# Designing a minibinder for a YybH family protein

The target is a YybH family protein from Pseudomonadota, possibly a single domain of it.

Target sequence: MTLHDQIQDAETALADAIASRDSAAVVALYTADARLLPDGGPTMAGSREIASFFDQAFSQGIVGSNFVTLEVDGSAEYVIEIGKYELYAQSGNGPRTVAGSGRYLVAWKCVEGKWRLHRDIFNRVGGAE

Starting binder sequence: QSMYEAFEGLSAEEFLELLKEAVKRGNFDEREFEEFLKNHREEFQELLEQLENAPPDEKPEVYKKIFALLAQNGFFPLFWYVYYARMAAARR

Predicted starting complex, target first:
Amino acid sequence: MTLHDQIQDAETALADAIASRDSAAVVALYTADARLLPDGGPTMAGSREIASFFDQAFSQGIVGSNFVTLEVDGSAEYVIEIGKYELYAQSGNGPRTVAGSGRYLVAWKCVEGKWRLHRDIFNRVGGAE
Amino acid sequence: QSMYEAFEGLSAEEFLELLKEAVKRGNFDEREFEEFLKNHREEFQELLEQLENAPPDEKPEVYKKIFALLAQNGFFPLFWYVYYARMAAARR
Repeated sequence: MTLHDQIQDAETALADAIASRDSAAVVALYTADARLLPDGGPTMAGSREIASFFDQAFSQGIVGSNFVTLEVDGSAEYVIEIGKYELYAQSGNGPRTVAGSGRYLVAWKCVEGKWRLHRDIFNRVGGAE
Repeated sequence: QSMYEAFEGLSAEEFLELLKEAVKRGNFDEREFEEFLKNHREEFQELLEQLENAPPDEKPEVYKKIFALLAQNGFFPLFWYVYYARMAAARR
């Protein structure tokens, strides 16, 4: 399995955790010292703050995501990924809609044979790309 | 604890002005935002009325509904841009 395939599988696991709307499941996929840099937001440092970001997103109706790995580079221990995302929102029984989309860069650490997010930054892509 | 505590003391009108400022600062499409306001006029007005009339400890739930409506219409994560617009205004 290529590094690209391994990282895409790890992104799919993150998307599944987000779909469960369980911030503990999400942060388990990050390293303990991870940093999340949300579009327009403060740096979220460590598990508690990263959980609070996802709890806030869930409270605003985020119910799912799609992550596509575009590029990977690195070693068996540390990988830089560039990818693109869509986030989906739903209110009650209403339709699922795209809440936002853009690109991200993630640094991954291999910890005990599993890829964990170590540094995660994303931003919206506005307009035509 | 709720990040919506940053909005304590805002009237619904002041919040709407911060929201418009956040759309500009975050480079969201202002024309799409105006269309959103037109297309959701009744629902958004009802939420602003709820926000104005809610006691302080119930306002966070109204804010959640407002940002959920915004997210459903492609404006996630506008919350953080509003948050920082509020923080900048509070320092002035």

All structures and outcomes here are computed rather than measured, and real binding may differ.

## Trial 1: F76D

Problem: The starting design is the first incumbent, meaning the best binder so far. Its F76, in helix 5, packs against target A57, I62, L87 and A99, and forms a backbone hydrogen bond with A99. Would F76D help or hurt the interaction?

Solution: It is predicted to hurt badly, and the incumbent stays. No reliable binding arrangement emerges, probably because a charged aspartate suits this hydrophobic patch poorly.

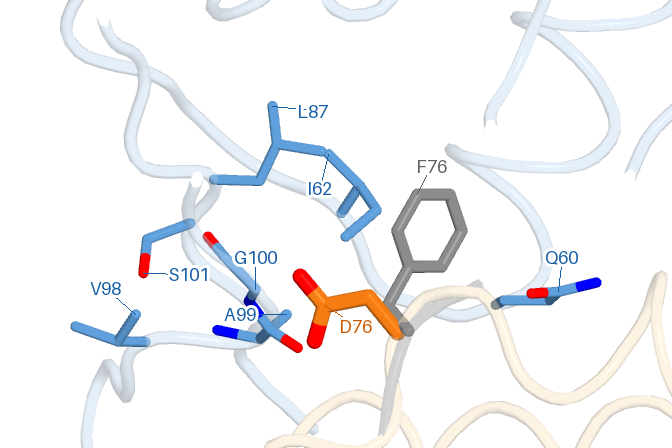
F76D is overlaid on the incumbent's pose near target I62, L87 and A99, with the old side chain gray, the new one orange and target residues blue. Here and below, any dashes link polar atoms that lie close in one sampled model; some don't hold up in repeat predictions, and the text doesn't count them.

## Trial 2: N27V

Problem: Binder N27 lies in a loop and only grazes target R124. Should N27V be prioritized when choosing binders to make?

Solution: No, predicted binding falls sharply, so the change is dropped. The binder cannot be placed with confidence. So slight a contact does not explain this, but the loop may need a backbone shape that asparagine adopts more easily than branched valine.

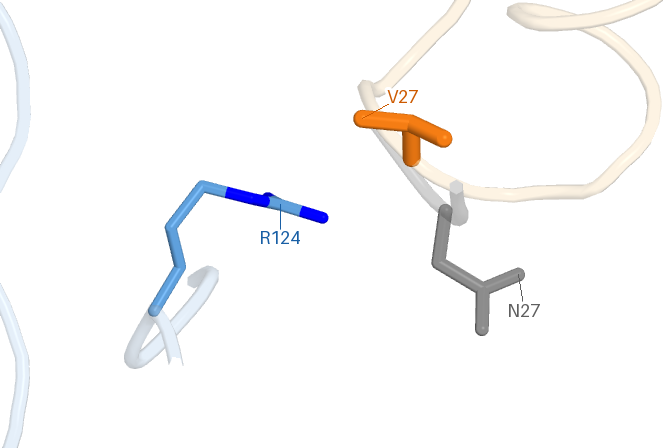
N27V is overlaid on the incumbent's pose beside target R124.

## Trial 3: G26F

Problem: Binder G26, in helix 2, hydrogen-bonds through its backbone to target R124. Does the G26F variant outperform the incumbent?

Solution: No, it is predicted to bind far worse and is discarded. Its position on the target becomes uncertain. A bulky ring may crowd this spot or distort the neighboring loop.

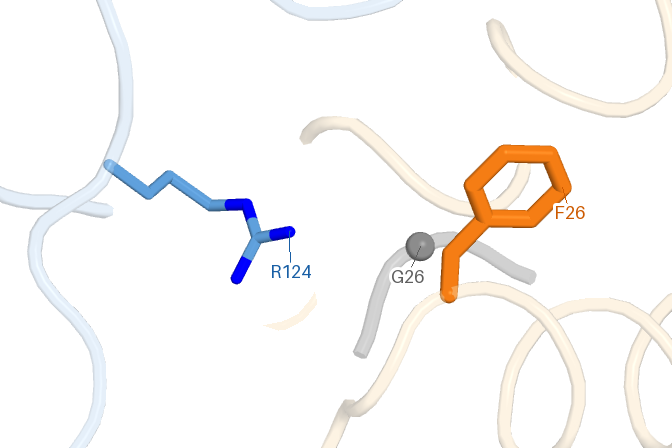
G26F is overlaid on the incumbent's pose next to target R124.

## Trial 4: M3F

Problem: Binder M3, in helix 1, just brushes target Q56. With M3F, does the binder become less sticky?

Solution: No, it is predicted to become stickier, and this variant is the new incumbent. F3 packs against target M44, S52 and Q56, while binder Y84 gains contact with target G40. The broad ring probably covers surface that methionine leaves unused.

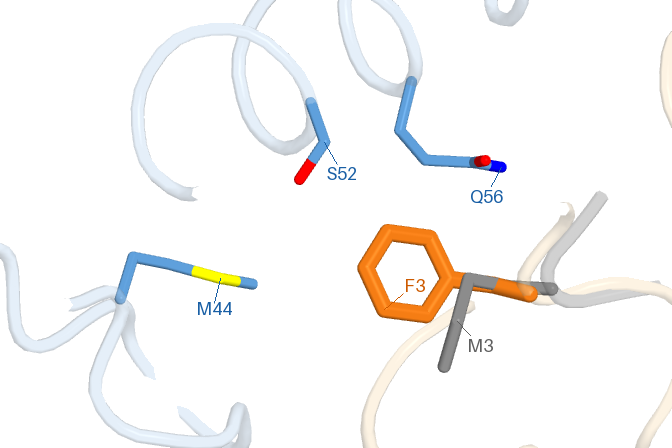
M3F is shown with target M44, S52 and Q56.

## Trial 5: Q72V

Problem: Binder Q72, in helix 4, makes a backbone hydrogen bond to target T97. Following Q72V, how does binding compare with the incumbent's?

Solution: Predicted binding is comparable, so Q72 stays. V72 keeps the bond, which needs no particular side chain, and packs against target A89, Q90 and S91. Binder F76 loses contact with target Q60, so gains and losses may cancel.

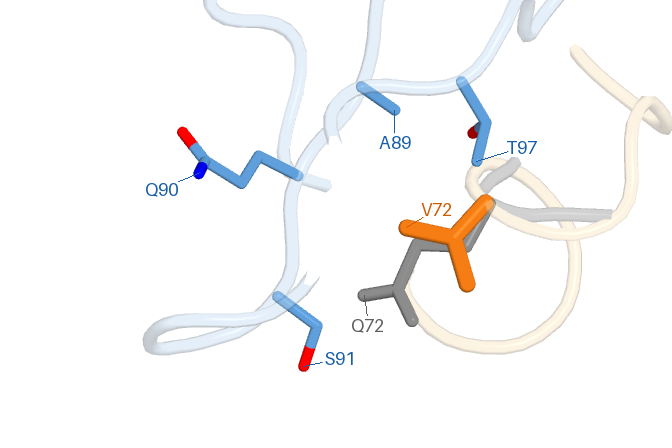
Q72V is shown with target A89, Q90, S91 and T97.

## Trial 6: F76Q and Y81M

Problem: In helix 5, binder F76 rests against target A57, Q60, I62, L87 and A99, with a backbone bond to A99. Binder Y81 hydrogen-bonds to target D39 and packs against D39 and G40. Are F76Q and Y81M together likely to reinforce the interaction?

Solution: No, they are expected to undermine it severely, and neither is kept. No dependable complex is found. A polar residue at 76 again may suit the hydrophobic patch poorly, but methionine also lacks tyrosine's hydroxyl, so either change could be responsible.

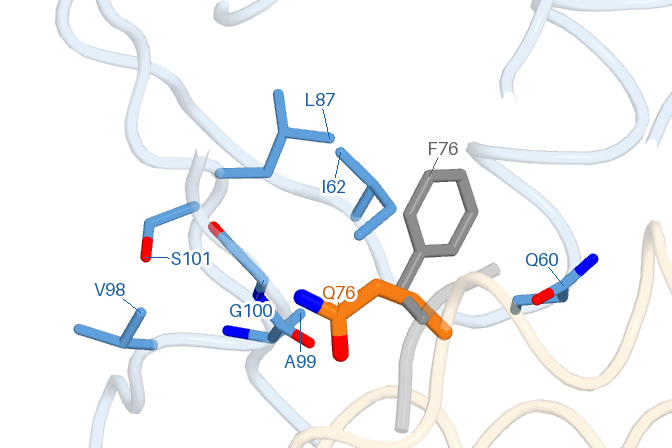
F76Q is overlaid on the incumbent's pose near target Q60, I62, L87 and A99.

## Trial 7: F75E

Problem: Binder F75, in helix 5, shares a backbone hydrogen bond with target A99. Would F75E help or hurt?

Solution: It is predicted to hurt greatly, so F75 remains. The binder has no convincing placement. Losing a backbone bond need not follow from changing a side chain, so the ring may instead support the binder's own fold in a way charged glutamate cannot.

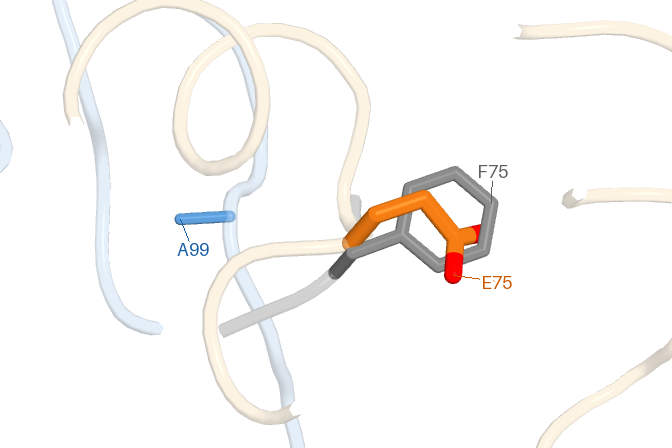
F75E is overlaid on the incumbent's pose beside target A99.

## Trial 8: F75Y

Problem: The same binder residue, F75, meets target A99 backbone to backbone. Does F75Y deserve priority?

Solution: Yes, predicted binding rises, and F75Y joins the incumbent. Y75 only grazes target A99, and binder P77 loses its packing against target D39, so the contacts do not explain the gain. Together with F75E, this suggests that an aromatic ring matters here.

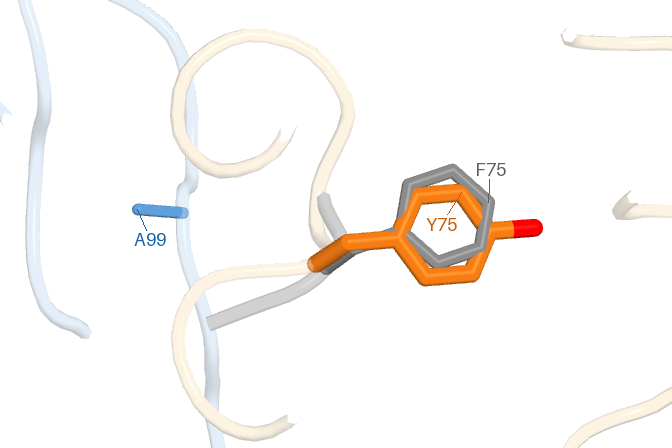
F75Y is shown with target A99.

## Trial 9: P77H and Y84A

Problem: In helix 5, binder P77 packs against target R124, and binder Y84 against target G41 and P42. Does a variant with P77H and Y84A outperform the incumbent?

Solution: Yes, it is predicted to bind better, and both changes carry forward. H77 hydrogen-bonds to target Y85 and packs against Y85, F122 and R124, while A84 barely reaches target G40. Target Q60 gains packing from binder A71 and a hydrogen bond from the backbone of binder F76. Histidine's polar ring plausibly suits its aromatic neighbors, but neither change can be credited alone.

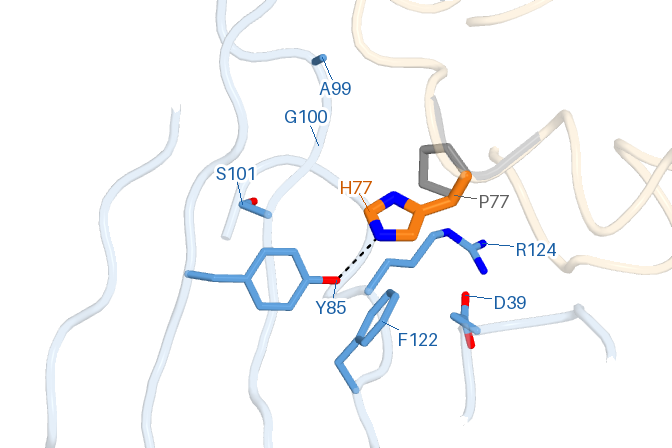
P77H is shown with target residues including Y85, F122 and R124.

## Trial 10: N27E and F28L

Problem: In the incumbent's loop, N27 makes a backbone hydrogen bond to target R124, and F28 packs against that arginine. Do N27E and F28L make the binder less sticky?

Solution: Yes, far less sticky in the prediction, and both are rejected. The binding arrangement becomes unreliable. Glutamate might attract arginine, but replacing N27 may again disturb the loop, and leucine lacks a flat ring to lay against R124. These effects cannot be separated.

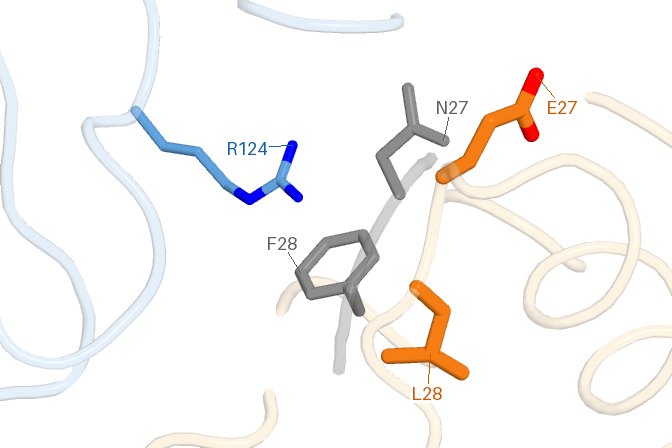
N27E and F28L are overlaid on the incumbent's pose around target R124.

## Trial 11: H77Y

Problem: Binder H77 hydrogen-bonds to target Y85 and packs against Y85, F122 and R124. How does H77Y compare with the incumbent?

Solution: It is predicted to bind worse, so H77 stays. Y77 keeps those contacts and also reaches target D39 and L87. The contacts alone do not explain the decline, though the larger ring may fit less comfortably.

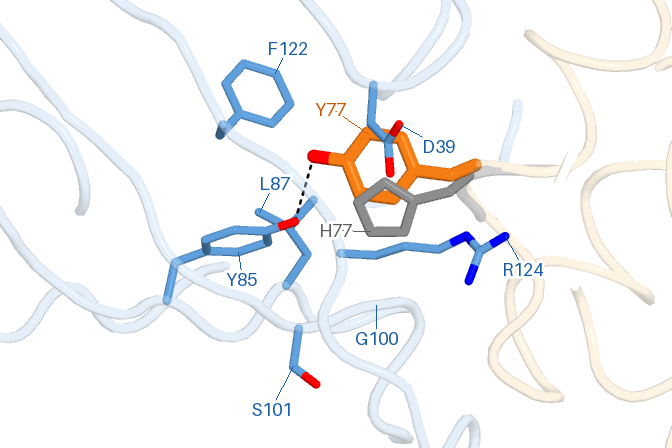
H77Y is shown with target D39, Y85, L87, F122 and R124.

## Trial 12: G26E and H77Y

Problem: Binder G26 bonds through its backbone to target R124, while binder H77 bonds to target Y85 and packs against Y85, F122 and R124. Are G26E and H77Y likely to reinforce the interaction?

Solution: No, they are expected to weaken it, and the incumbent stands. E26 keeps the backbone bond. Y77 bonds to target Y85 and packs against D39, F122 and R124. H77Y is unfavorable alone and may account for the loss. Glutamate at 26, unlike phenylalanine, at least allows a defined complex.

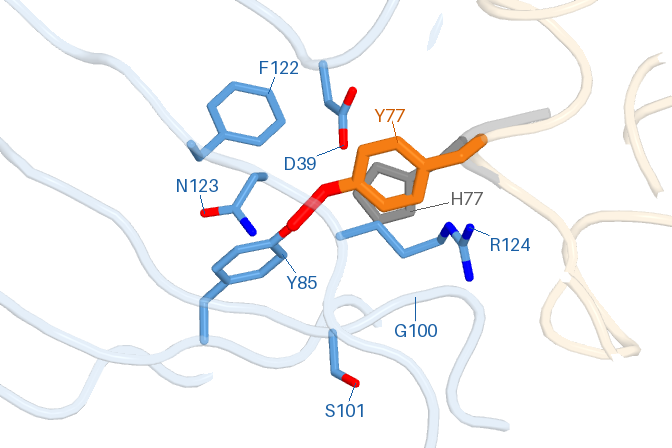
H77Y is shown with target D39, Y85, F122 and R124.

## Trial 13: A71V

Problem: Binder A71, in helix 4, packs against target Q60. Would A71V help or hurt?

Solution: It is predicted to hurt, so alanine remains. V71 touches target Q60 and I62, and binder Q72 and W80 gain packing against target T97 and P38, respectively. However, binder F76 loses its packing and backbone bond with Q60, and binder Y4 trades a hydrogen bond to target S59 for one to Q60. The extra bulk probably nudges Q60 out of a favorable arrangement.

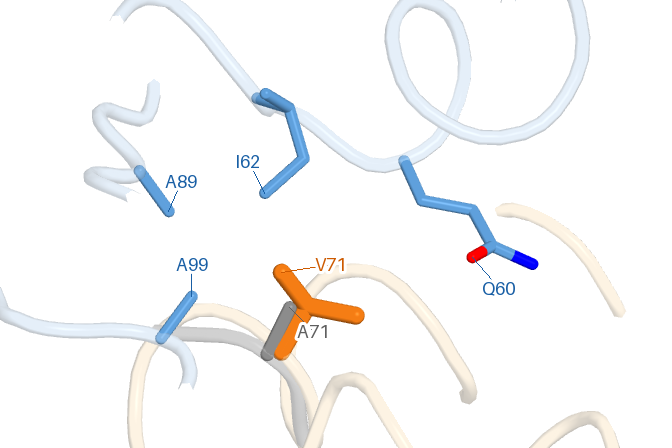
A71V is shown with target Q60, I62, A89 and A99.

## Trial 14: K64Q and H77S

Problem: Binder K64, in helix 4, packs against target S59. Binder H77 sits against target Y85, F122 and R124, hydrogen-bonding to Y85. Should K64Q with H77S be prioritized?

Solution: There is no particular reason to, since predicted binding is about the same, and the incumbent stays. Q64 keeps the packing and adds a hydrogen bond to the backbone of target S59. S77 gives up histidine's contacts and touches target D39. The changes may offset each other, or histidine's contacts may matter less than they appear to.

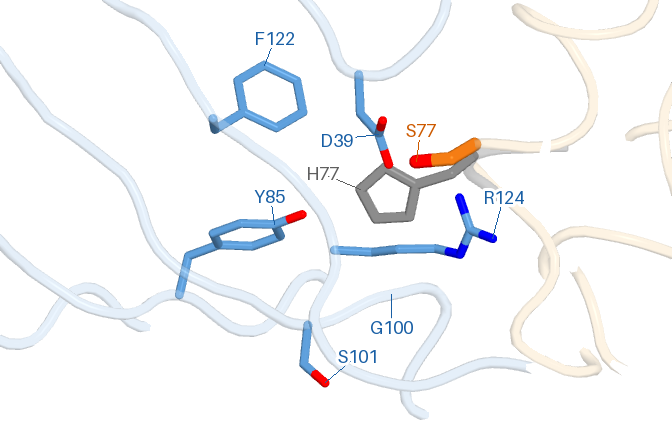
H77S is shown with target D39, Y85, F122 and R124.

## Trial 15: F67R and Q72N

Problem: In helix 4, binder F67 packs against target Q60. Binder Q72 now packs against target Q90 and hydrogen-bonds to T97 and the backbone of P95. Does a variant with F67R and Q72N outperform the incumbent?

Solution: No, it is predicted to bind far worse and is set aside. No trustworthy placement emerges. Asparagine may be too short for glutamine's bonds, but the earlier tolerance of valine there makes the charged replacement of F67 the likelier cause. Neither change is tested alone.

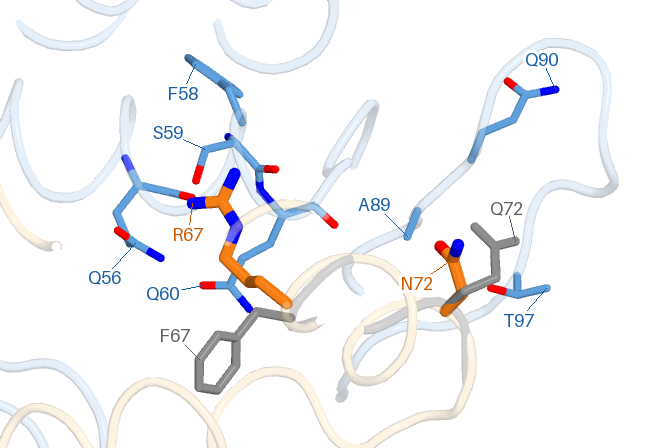
Q72N and F67R are overlaid on the incumbent's pose near target Q60, Q90 and T97.

## Trial 16: W80F

Problem: Binder W80, in helix 5, packs against target G40, G41, P42, M44, F53 and Q56. With W80F, does the binder become less sticky?

Solution: Yes, it is predicted to be much less sticky, so W80 stays. F80 touches the same residues plus target P38, but target Q60 loses its packing with binder A71 and its bond to the backbone of binder F76. The smaller ring may fill the site less fully and let the binder shift.

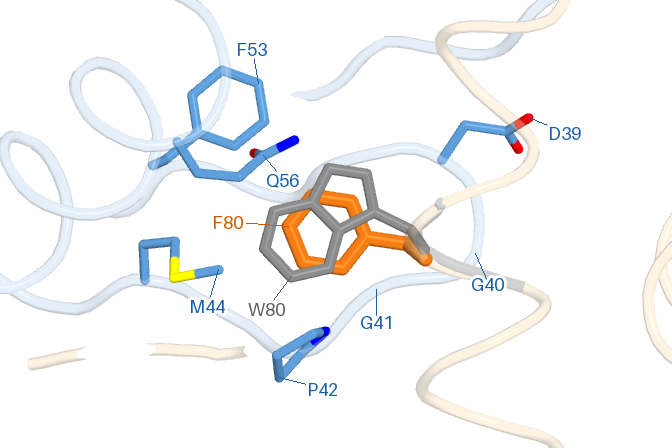
W80F is shown with target G40, G41, P42, M44, F53 and Q56.

## The resulting design

The best design overall comes from trial 9 and carries M3F, F75Y, P77H and Y84A. It is predicted to bind far better than the starting design, with a confidently modelled interface.

Final binder sequence: QSFYEAFEGLSAEEFLELLKEAVKRGNFDEREFEEFLKNHREEFQELLEQLENAPPDEKPEVYKKIFALLAQNGYFHLFWYVYAARMAAARR

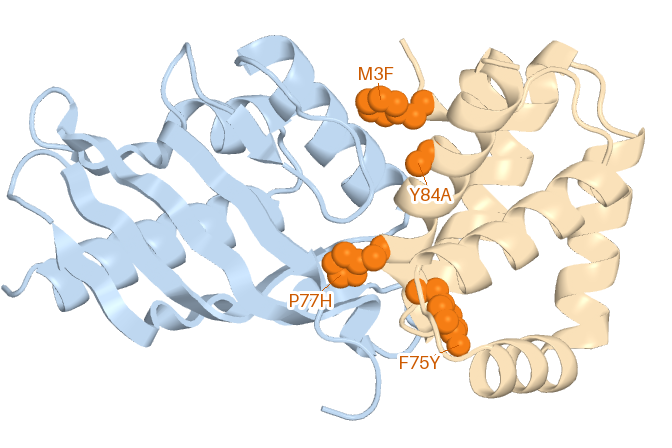
The whole final complex is shown with the target pale blue, the binder pale orange and the side chains that differ from the start as orange spheres.

## What this target wants from a binder

The predictions favor aromatic anchors in binder helix 5: F76 on the hydrophobic patch around target I62, L87 and A99, and W80 across target G40 to P42, M44 and F53. They disfavor a charge at 76 and a smaller ring at 80. Binder position 75 does best with tyrosine and poorly with glutamate. Position 77 accommodates histidine, or serine alongside K64Q, while tyrosine seems too large. Y81 supplies a hydrogen bond to target D39, though its value is not isolated.

Along the target helix bearing S52, Q56 and Q60, the predictions favor a ring at binder position 3, a small alanine at 71 and, less certainly, keeping F67. Position 72 accepts glutamine or valine.

Near target R124, they favor keeping binder G26, N27 and F28, and especially avoiding phenylalanine at 26 or valine at 27. Throughout, extra contacts alone do not ensure better predicted binding, particularly when the packing around target Q60 is disturbed.